User: A tryptophan on one of the target's strands lies against my binder's first helix. The target is an N-acetyltransferase domain-containing protein from Gammaproteobacteria, possibly just one domain of it, and the binder is a 65-residue minibinder. How do they fit together?

Target: MPWPYPTDGALTYLRDNALPAMARGEEWHWSIRLKSAPGQLIGNISLMNEQDNNRGFWLAPKWQGQGLMSEASAAVTEYWFKPLGRSVLRVPKAALNVGSRKLSQRTGMRLIGTDEGDFVSGRLPREIWEITREEWLQQR

Starting binder: QEKKIYVFNVNNDKKNIKVLVEFLKDLVKALKKELEKSKKLSPGLEKEIDEFMEELDELYKKLDR

The two are predicted to dock like this:
């Protein structure tokens, strides 16, 4: 599933992938809400025990492009490396998603490979991005 | 510049799973709203959303003993 999700792909992911993984205790979740209206959920971040797909998110279109996801992801990424004790974080990106690539670059991730992934629009090339615990600690 | 968002951890193991189900229901509602705004909410997709919401309600019921 590409990150950030297109809105219709996010629903499919939640039902078909996330809910079963939560039932197995293999996913962790954070909600993103407005401080001015905390009842208004505007997005989410998840962590997953999957090969090459460890972190995903969705943000409502109105709130995209404002740096909110970069700030929101910091605490969640810390949870991956510290409480969960993981050594590497990998995320897939659709190859055509320039905004998602920029987020990975800004947060210090490296492109390590490509493959094909299933997206709402069909099977497409995807990039695999990585950051290790050591690299993450050096950025702190 | 003060941050405009909270990032809430919904993985609290000492609270029952109700918080998780409420989070998922809120998220599905937000996604449904965006699908309506983009005119991508077909009757078939709406039925799938409603069925998923029912699944979440059943999970809530099973966990709320």
């Amino acid at each position: 599933m590409p990150w950030p999700y297109p809105t219709d792909g996010a629903l499919t992911y939640l039902r078909d992938n996330a809910l079963p993984a939560m039932a197995r205790g293999e996913e962790w979740h954070w909600s993103i809400r407005l401080k001015s209206a905390p009842g208004q959920l505007i997005g989410n971040i998840s962590l997953m025990n999957e090969q090459d797909n460890n972190r995903g998110f969705w943000l409502a279109p109105k709130w995209q492009g404002q740096g909110l996801m970069s700030e929101a992801s910091a605490a969640v990424t810390e949870y991956w490396f510290k409480p969960l004790g993981r050594s590497v974080l990998r995320v897939p990106k659709a190859a055509l998603n320039v905004g998602s690539r920029k987020l990975s670059q800004r947060t210090g991730m490296r492109l390590i490979g490509t493959d094909e992934g299933d997206f709402v629009s069909g099977r497409l090339p995807r990039e695999i991005w990585e950051i290790t615990r050591e690299e993450w600690l050096q950025q702190r | 510049q003060e941050k405009k968002i909270y990032v809430f951890n919904v993985n609290n193991d000492k609270k029952n799973i109700k918080v998780l189900v409420e989070f998922l229901k809120d998220l599905v509602k937000a996604l449904k709203k965006e699908l309506e705004k983009s005119k991508k909410l077909s009757p078939g997709l709406e039925k799938e959303i409603d069925e998923f919401m029912e699944e979440l309600d059943e999970l809530y019921k099973k966990l709320d003993r």

Expert: That tryptophan is the target's Trp58. The binder's strand pairs with the target's backbone from His29 to Lys35, while its two helices cover a neighbouring, largely nonpolar surface. All structures and binding effects here come from evaluating computer models, not from measurement.

User: What does p.Leu24Asp do in the binder's first helix?

Expert: The modelled interaction gets much weaker. Leu24 rests against the target's Met22, whereas the mutant has no reliable pose. A short, negatively charged side chain probably sits poorly on that greasy surface. The starting design stays.

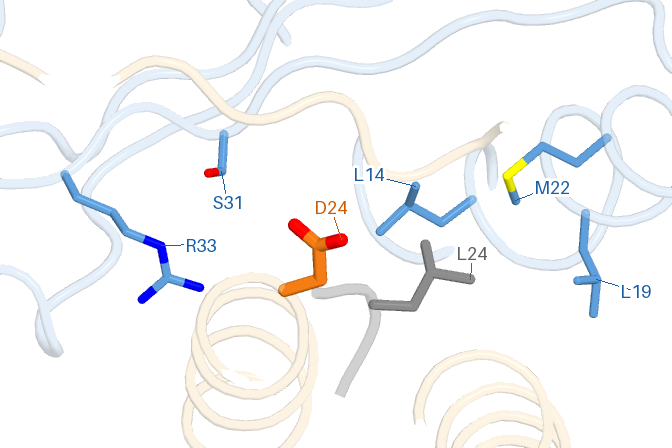
Binder p.Leu24Asp overlaid on the earlier pose near target Leu19 and Met22, with the old side chain gray, the new one orange and target residues blue. Here and below, any dashes link polar atoms that lie close in one sampled model; the text counts only contacts that most of the models share.

User: And p.Leu24Arg?

Expert: The modelled interaction is about unchanged, so the starting design stays again. The binder shifts, and Arg24 meets the target's Tyr13 instead of Met22. New hydrogen bonds reach the target's backbone at Glu27 and His29, but binder Asp26 loses its salt bridge to target Arg33. Unlike aspartate, arginine has a long stem that may pack while keeping its charge exposed.

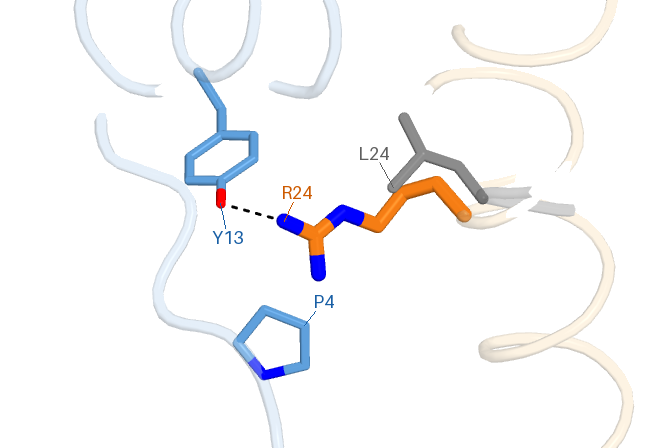
Binder p.Leu24Arg near target Pro4 and Tyr13, with the old binder overlaid on the new pose.

User: What about p.Asn9Phe in the strand?

Expert: It strengthens the modelled interaction, and this mutant becomes the best design so far. Asn9 touches only the target's Trp30, while Phe9 reaches Trp28, Trp30 and Tyr79. A ring probably covers this aromatic patch better than a small polar amide.

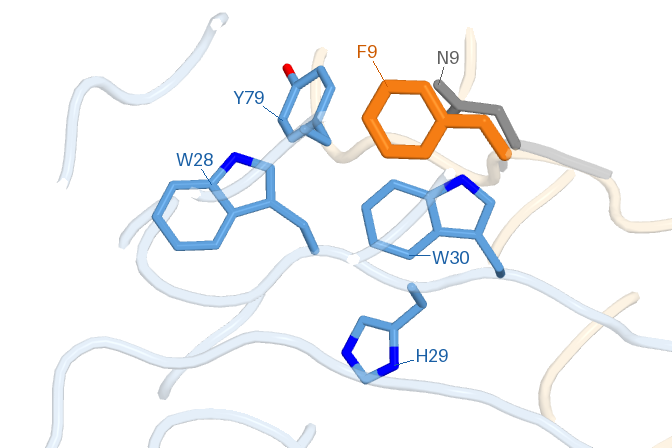
Binder p.Asn9Phe beside target Trp28, Trp30 and Tyr79.

User: What if p.Phe9Tyr follows?

Expert: The modelled interaction holds about level. Tyr9 keeps both target tryptophans but loses Tyr79, which suggests that the tryptophans matter more. Phe9 stays.

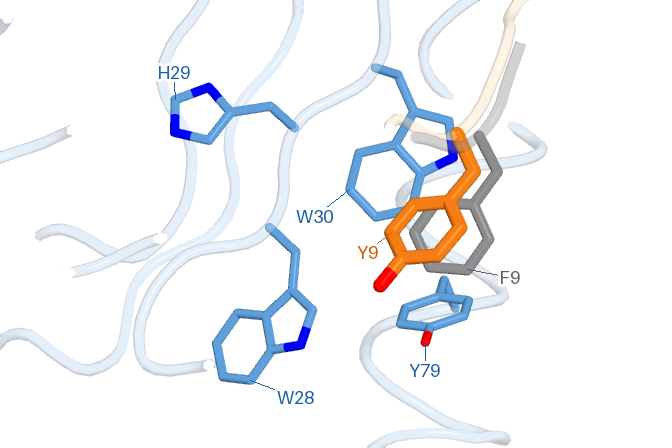
Binder p.Phe9Tyr beside target Trp28, Trp30 and Tyr79.

User: And p.Phe8Leu next door?

Expert: There is little change in the modelled interaction, and Phe8 is kept. Leucine gives up the ring's contact with target Arg33 but retains the backbone hydrogen bond to Ser31. Elsewhere, binder Leu45 gains target Asp8, and Phe9 loses target Tyr79. The backbone pairing seems to count for more than the ring.

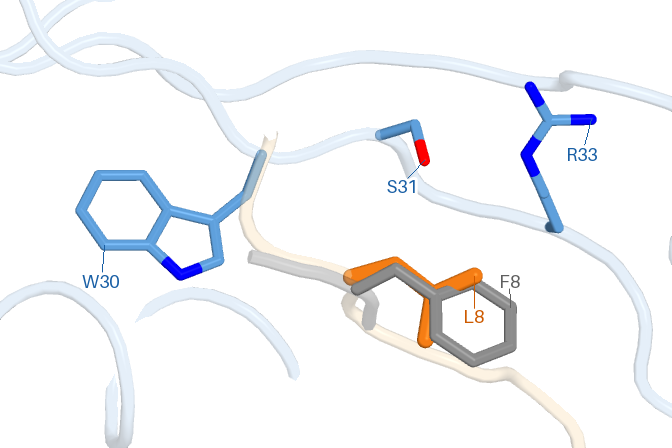
Binder p.Phe8Leu near target Ser31 and Arg33.

User: How does p.Tyr6Asp fare, earlier in the strand?

Expert: The modelled interaction comes out much the same, so Tyr6 stays. Tyrosine lies against the target's Lys35 and Pro38. Aspartate drops Pro38 but forms a salt bridge with Lys35, and the backbone bond to Arg33 survives. Charge pairing may make up for the lost packing.

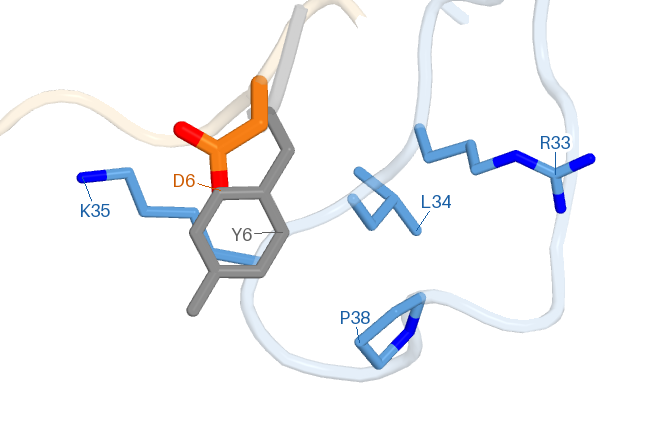
Binder p.Tyr6Asp near target Arg33, Lys35 and Pro38.

User: What about p.Ile5Glu, p.Tyr6Pro and p.Phe9Asp together in the strand?

Expert: The modelled interaction weakens sharply, and none is kept. No dependable pose emerges. Charges replace Ile5, which nestles against the target's Ile32, Leu68 and Ala72, and Phe9, on its aromatic patch. Proline also lacks the backbone hydrogen used in strand pairing. Any of these could contribute.

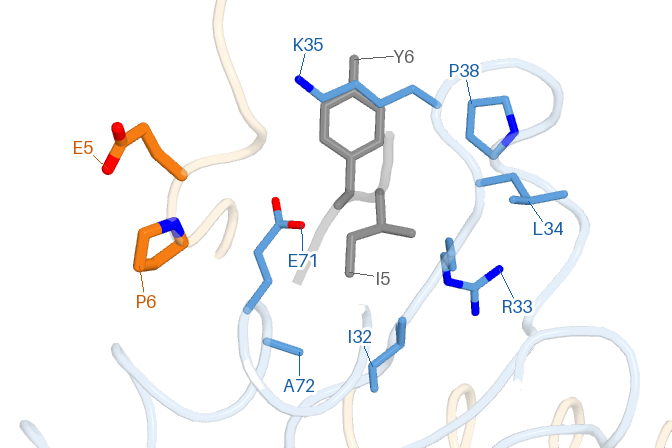
Binder p.Ile5Glu and p.Tyr6Pro overlaid on the earlier pose near target Ile32, Arg33 and Lys35.

User: And p.Glu2Ser, p.Ile5Val and p.Val21Ile?

Expert: Together they make the modelled interaction stronger, giving a new best design so far. In the opening loop, Glu2 grazes target Lys35, while Ser2 grazes Leu68 and Glu71. Val5 keeps the target's Ile32, Arg33 and Leu68 but loses Ala72. Position 21, in the first helix, has no consistent target contact with either side chain. These contacts do not explain the gain, and no single replacement can take the credit.

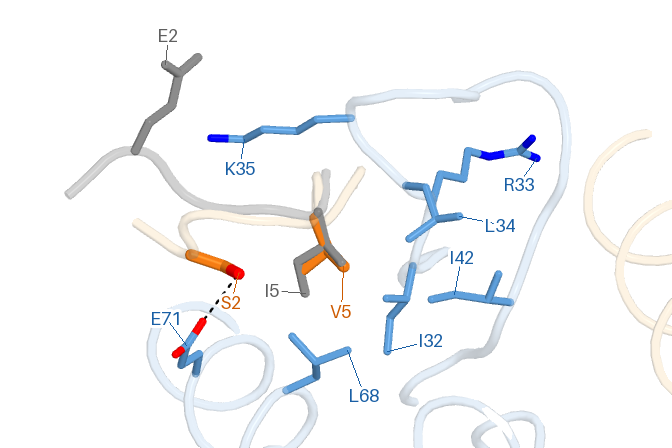
Binder p.Ile5Val and p.Glu2Ser near target Ile32, Lys35, Leu68 and Glu71.

User: What happens with p.Val7Trp and p.Phe9Met in the strand, plus p.Leu31Val in the first helix?

Expert: The modelled interaction gets weaker, so all three are dropped. Val7 fits against the target's Trp30 and Ala72; tryptophan leaves Trp30 and lies along Glu71, Ala72 and Ala75. Met9 still covers the aromatic patch. Val31 keeps target Trp58 but loses leucine's contacts with Thr7, Ala10 and Leu11. Excess bulk at 7 or shorter reach at 31 could be responsible, but the effects are not separated.

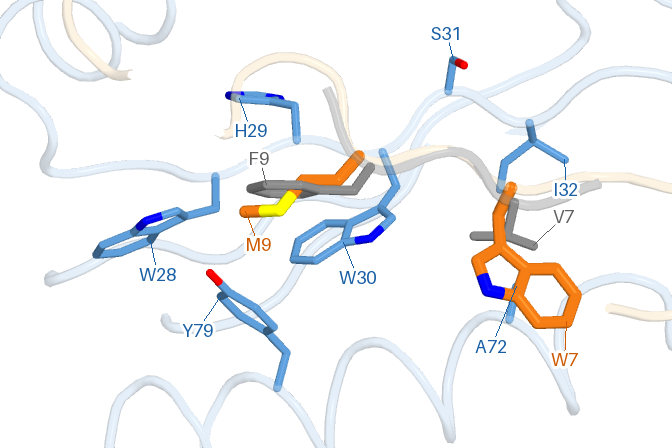
Binder p.Val7Trp and p.Phe9Met near target Trp28, Trp30, Ala72 and Tyr79.

User: What does p.Leu20Met do in the first helix?

Expert: The modelled interaction becomes much stronger, and this is now the best design so far. Leu20 touches only target Met22, whereas Met20 spans Leu19, Met22 and Ala23. In the nearby binder loop, Asn11 gains a hydrogen bond to the backbone of target Met22, and Lys14 meets target Gly25. The longer, flexible side chain probably settles more fully against the target's helix.

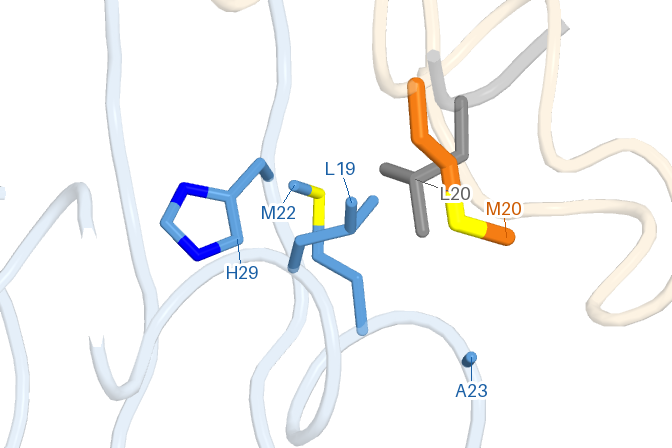
Binder p.Leu20Met against target Leu19, Met22 and Ala23.

User: And p.Leu27Ile, further along that helix?

Expert: A large weakening of the modelled interaction follows, so Leu27 stays. Leucine contacts the target's Leu41, Asn44 and Trp58. Isoleucine keeps the first two but trades Trp58 for Leu14, and binder Asn11 loses its hold on target Met22. The two side chains are equal in size, so shape probably matters: isoleucine branches closer to the backbone.

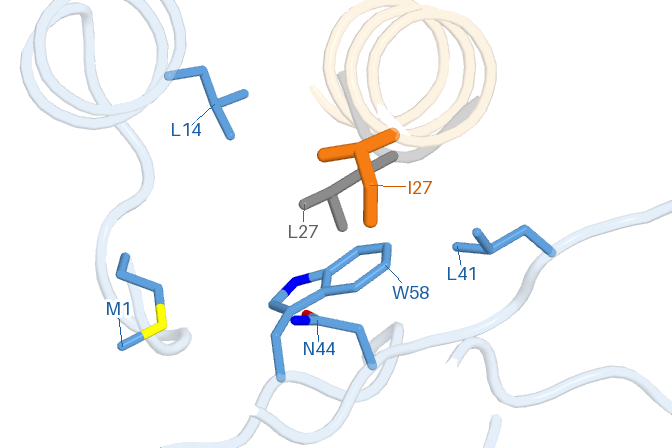
Binder p.Leu27Ile among target Leu14, Leu41, Asn44 and Trp58.

User: What about p.Leu31Glu, one turn on?

Expert: The modelled interaction is far weaker, and the replacement is dropped. Leu31 leans on the target's Trp58, while the mutant cannot be placed with confidence. A carboxylate is probably a poor substitute for nonpolar contact with that ring.

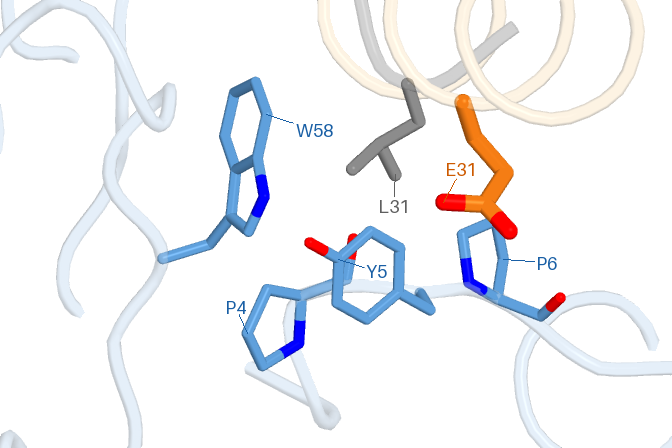
Binder p.Leu31Glu overlaid on the earlier pose near target Tyr5 and Trp58.

User: And p.Leu27Glu?

Expert: This greatly weakens the modelled interaction too, so Leu27 remains. No trustworthy pose is found. Burying a charge between the target's Leu41 and Trp58 would likely be costly. Together with the isoleucine result, this suggests a site that needs both nonpolar chemistry and a particular shape.

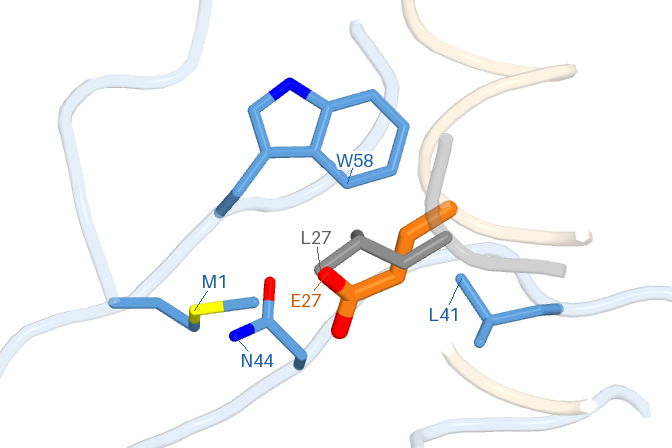
Binder p.Leu27Glu overlaid on the earlier pose near target Leu41, Asn44 and Trp58.

User: How do p.Phe23His and p.Asp26Met in the first helix combine with p.Phe52Asp in the second?

Expert: The modelled interaction ends up much weaker, and none carries forward. The binder shifts. Phe23 spans the target's Met22, His29, Ser31, Leu41 and Asn44; histidine keeps only Asn44 and adds Trp58. Met26 lies against target Leu41, Ile42 and Trp58, without aspartate's salt bridge to Arg33. Phe52 covers target Leu11, Leu14 and Arg15, whereas Asp52 hydrogen-bonds to Tyr5 and the backbone of Ala10 and Leu11. The new contacts apparently fail to repay the losses, though no one replacement can be blamed.

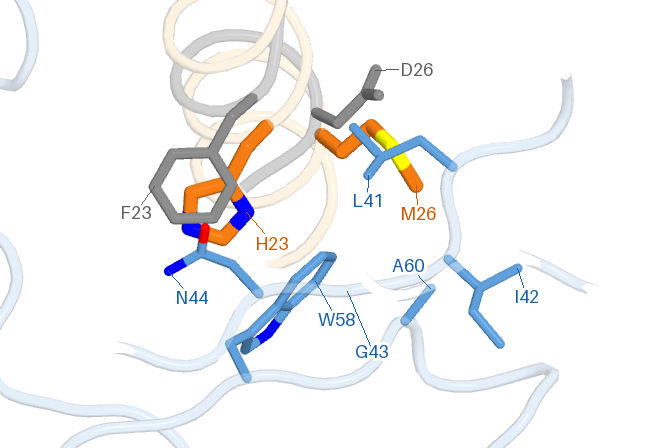
Binder p.Phe23His and p.Asp26Met near target Leu41, Asn44 and Trp58, with the old binder overlaid on the new pose.

User: What does p.Glu48Asp do in the second helix?

Expert: It makes the modelled interaction weaker, so Glu48 stays. Both side chains merely brush the target's Leu11 and Arg15, so local contacts offer no explanation. Farther off, binder Asn11 loses target Met22 and Phe9 loses target Tyr79. Aspartate's lower preference for helices might contribute.

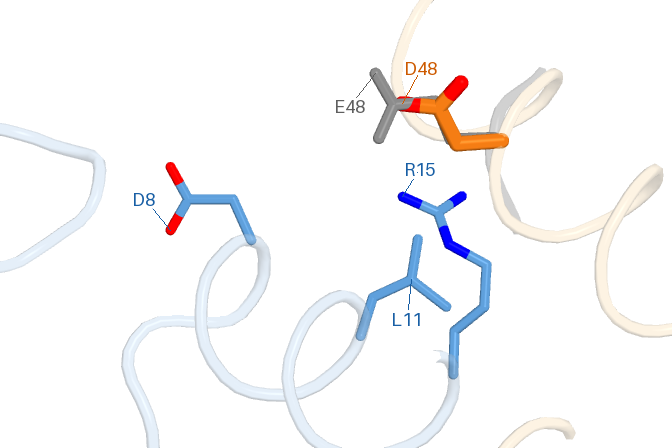
Binder p.Glu48Asp near target Asp8, Leu11 and Arg15.

User: And p.Ile49Tyr beside it?

Expert: The modelled interaction hardly moves, and Ile49 is retained. Both residues touch target Leu11, and tyrosine adds a hydrogen bond to the backbone of Thr7. That bond may simply replace one with water.

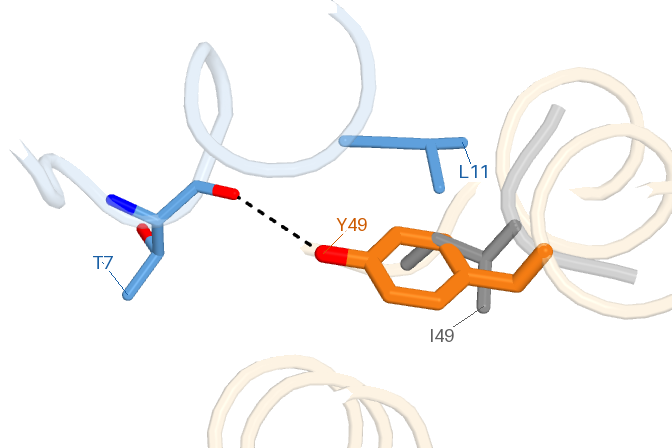
Binder p.Ile49Tyr near target Thr7 and Leu11.

User: What about p.Val7Tyr in the strand?

Expert: The modelled interaction gets considerably weaker, a large loss, and Val7 stays. Valine touches the target's Trp30 and Ala72. Tyrosine leaves Trp30, lies against Ile32, Glu71 and Ala72, and hydrogen-bonds to Glu71 and the backbone of Leu68. Despite those additions, the ring is probably too bulky here, which also fits the mutant containing Trp7.

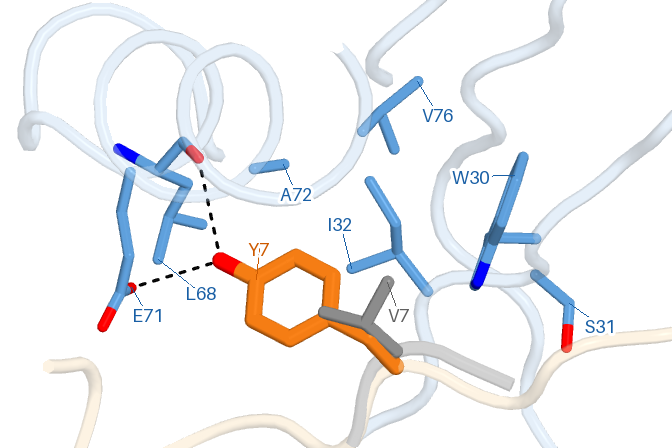
Binder p.Val7Tyr among target Trp30, Ile32, Leu68, Glu71 and Ala72.

User: Which design is best overall, and what does this target want?

Expert: The best carries p.Glu2Ser, p.Ile5Val, p.Asn9Phe, p.Leu20Met and p.Val21Ile. Its modelled interaction is much stronger than the starting design's, and its interface is predicted with confidence.

Final binder: QSKKVYVFFVNNDKKNIKVMIEFLKDLVKALKKELEKSKKLSPGLEKEIDEFMEELDELYKKLDR

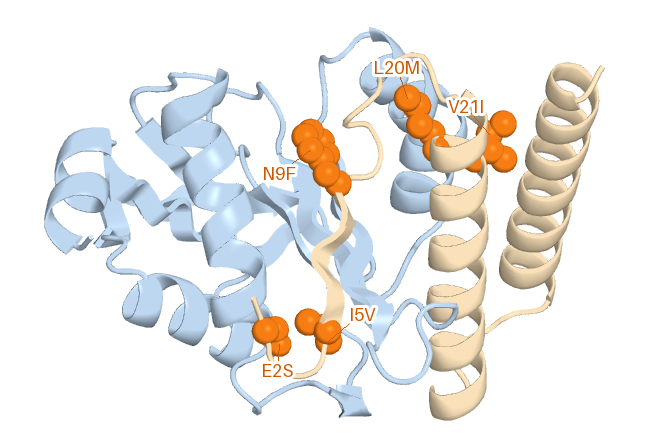
The whole final complex, with the target pale blue, the binder pale orange and side chains that differ from the start as orange spheres.

The predictions favor a binder strand paired with the target's backbone from His29 to Lys35. It carries compact nonpolar side chains at 5 and 7, and an aromatic ring at 9 over target Trp28 and Trp30. Binder positions 6, 8 and 49 appear more forgiving.

In the first helix, they favor methionine at 20 against target Leu19, Met22 and Ala23, and leucines at 27 and 31 against Trp58. The best design also keeps Phe23, Phe52 and the salt bridge from Asp26 to target Arg33, though these are changed only as a group.

The predictions argue against acidic side chains at binder positions 24, 27 and 31, isoleucine at 27, a bulky ring at 7 and aspartate at 48. Proline in the paired strand is also suspect. Overall, they favor well-fitted nonpolar contact over extra hydrogen bonds.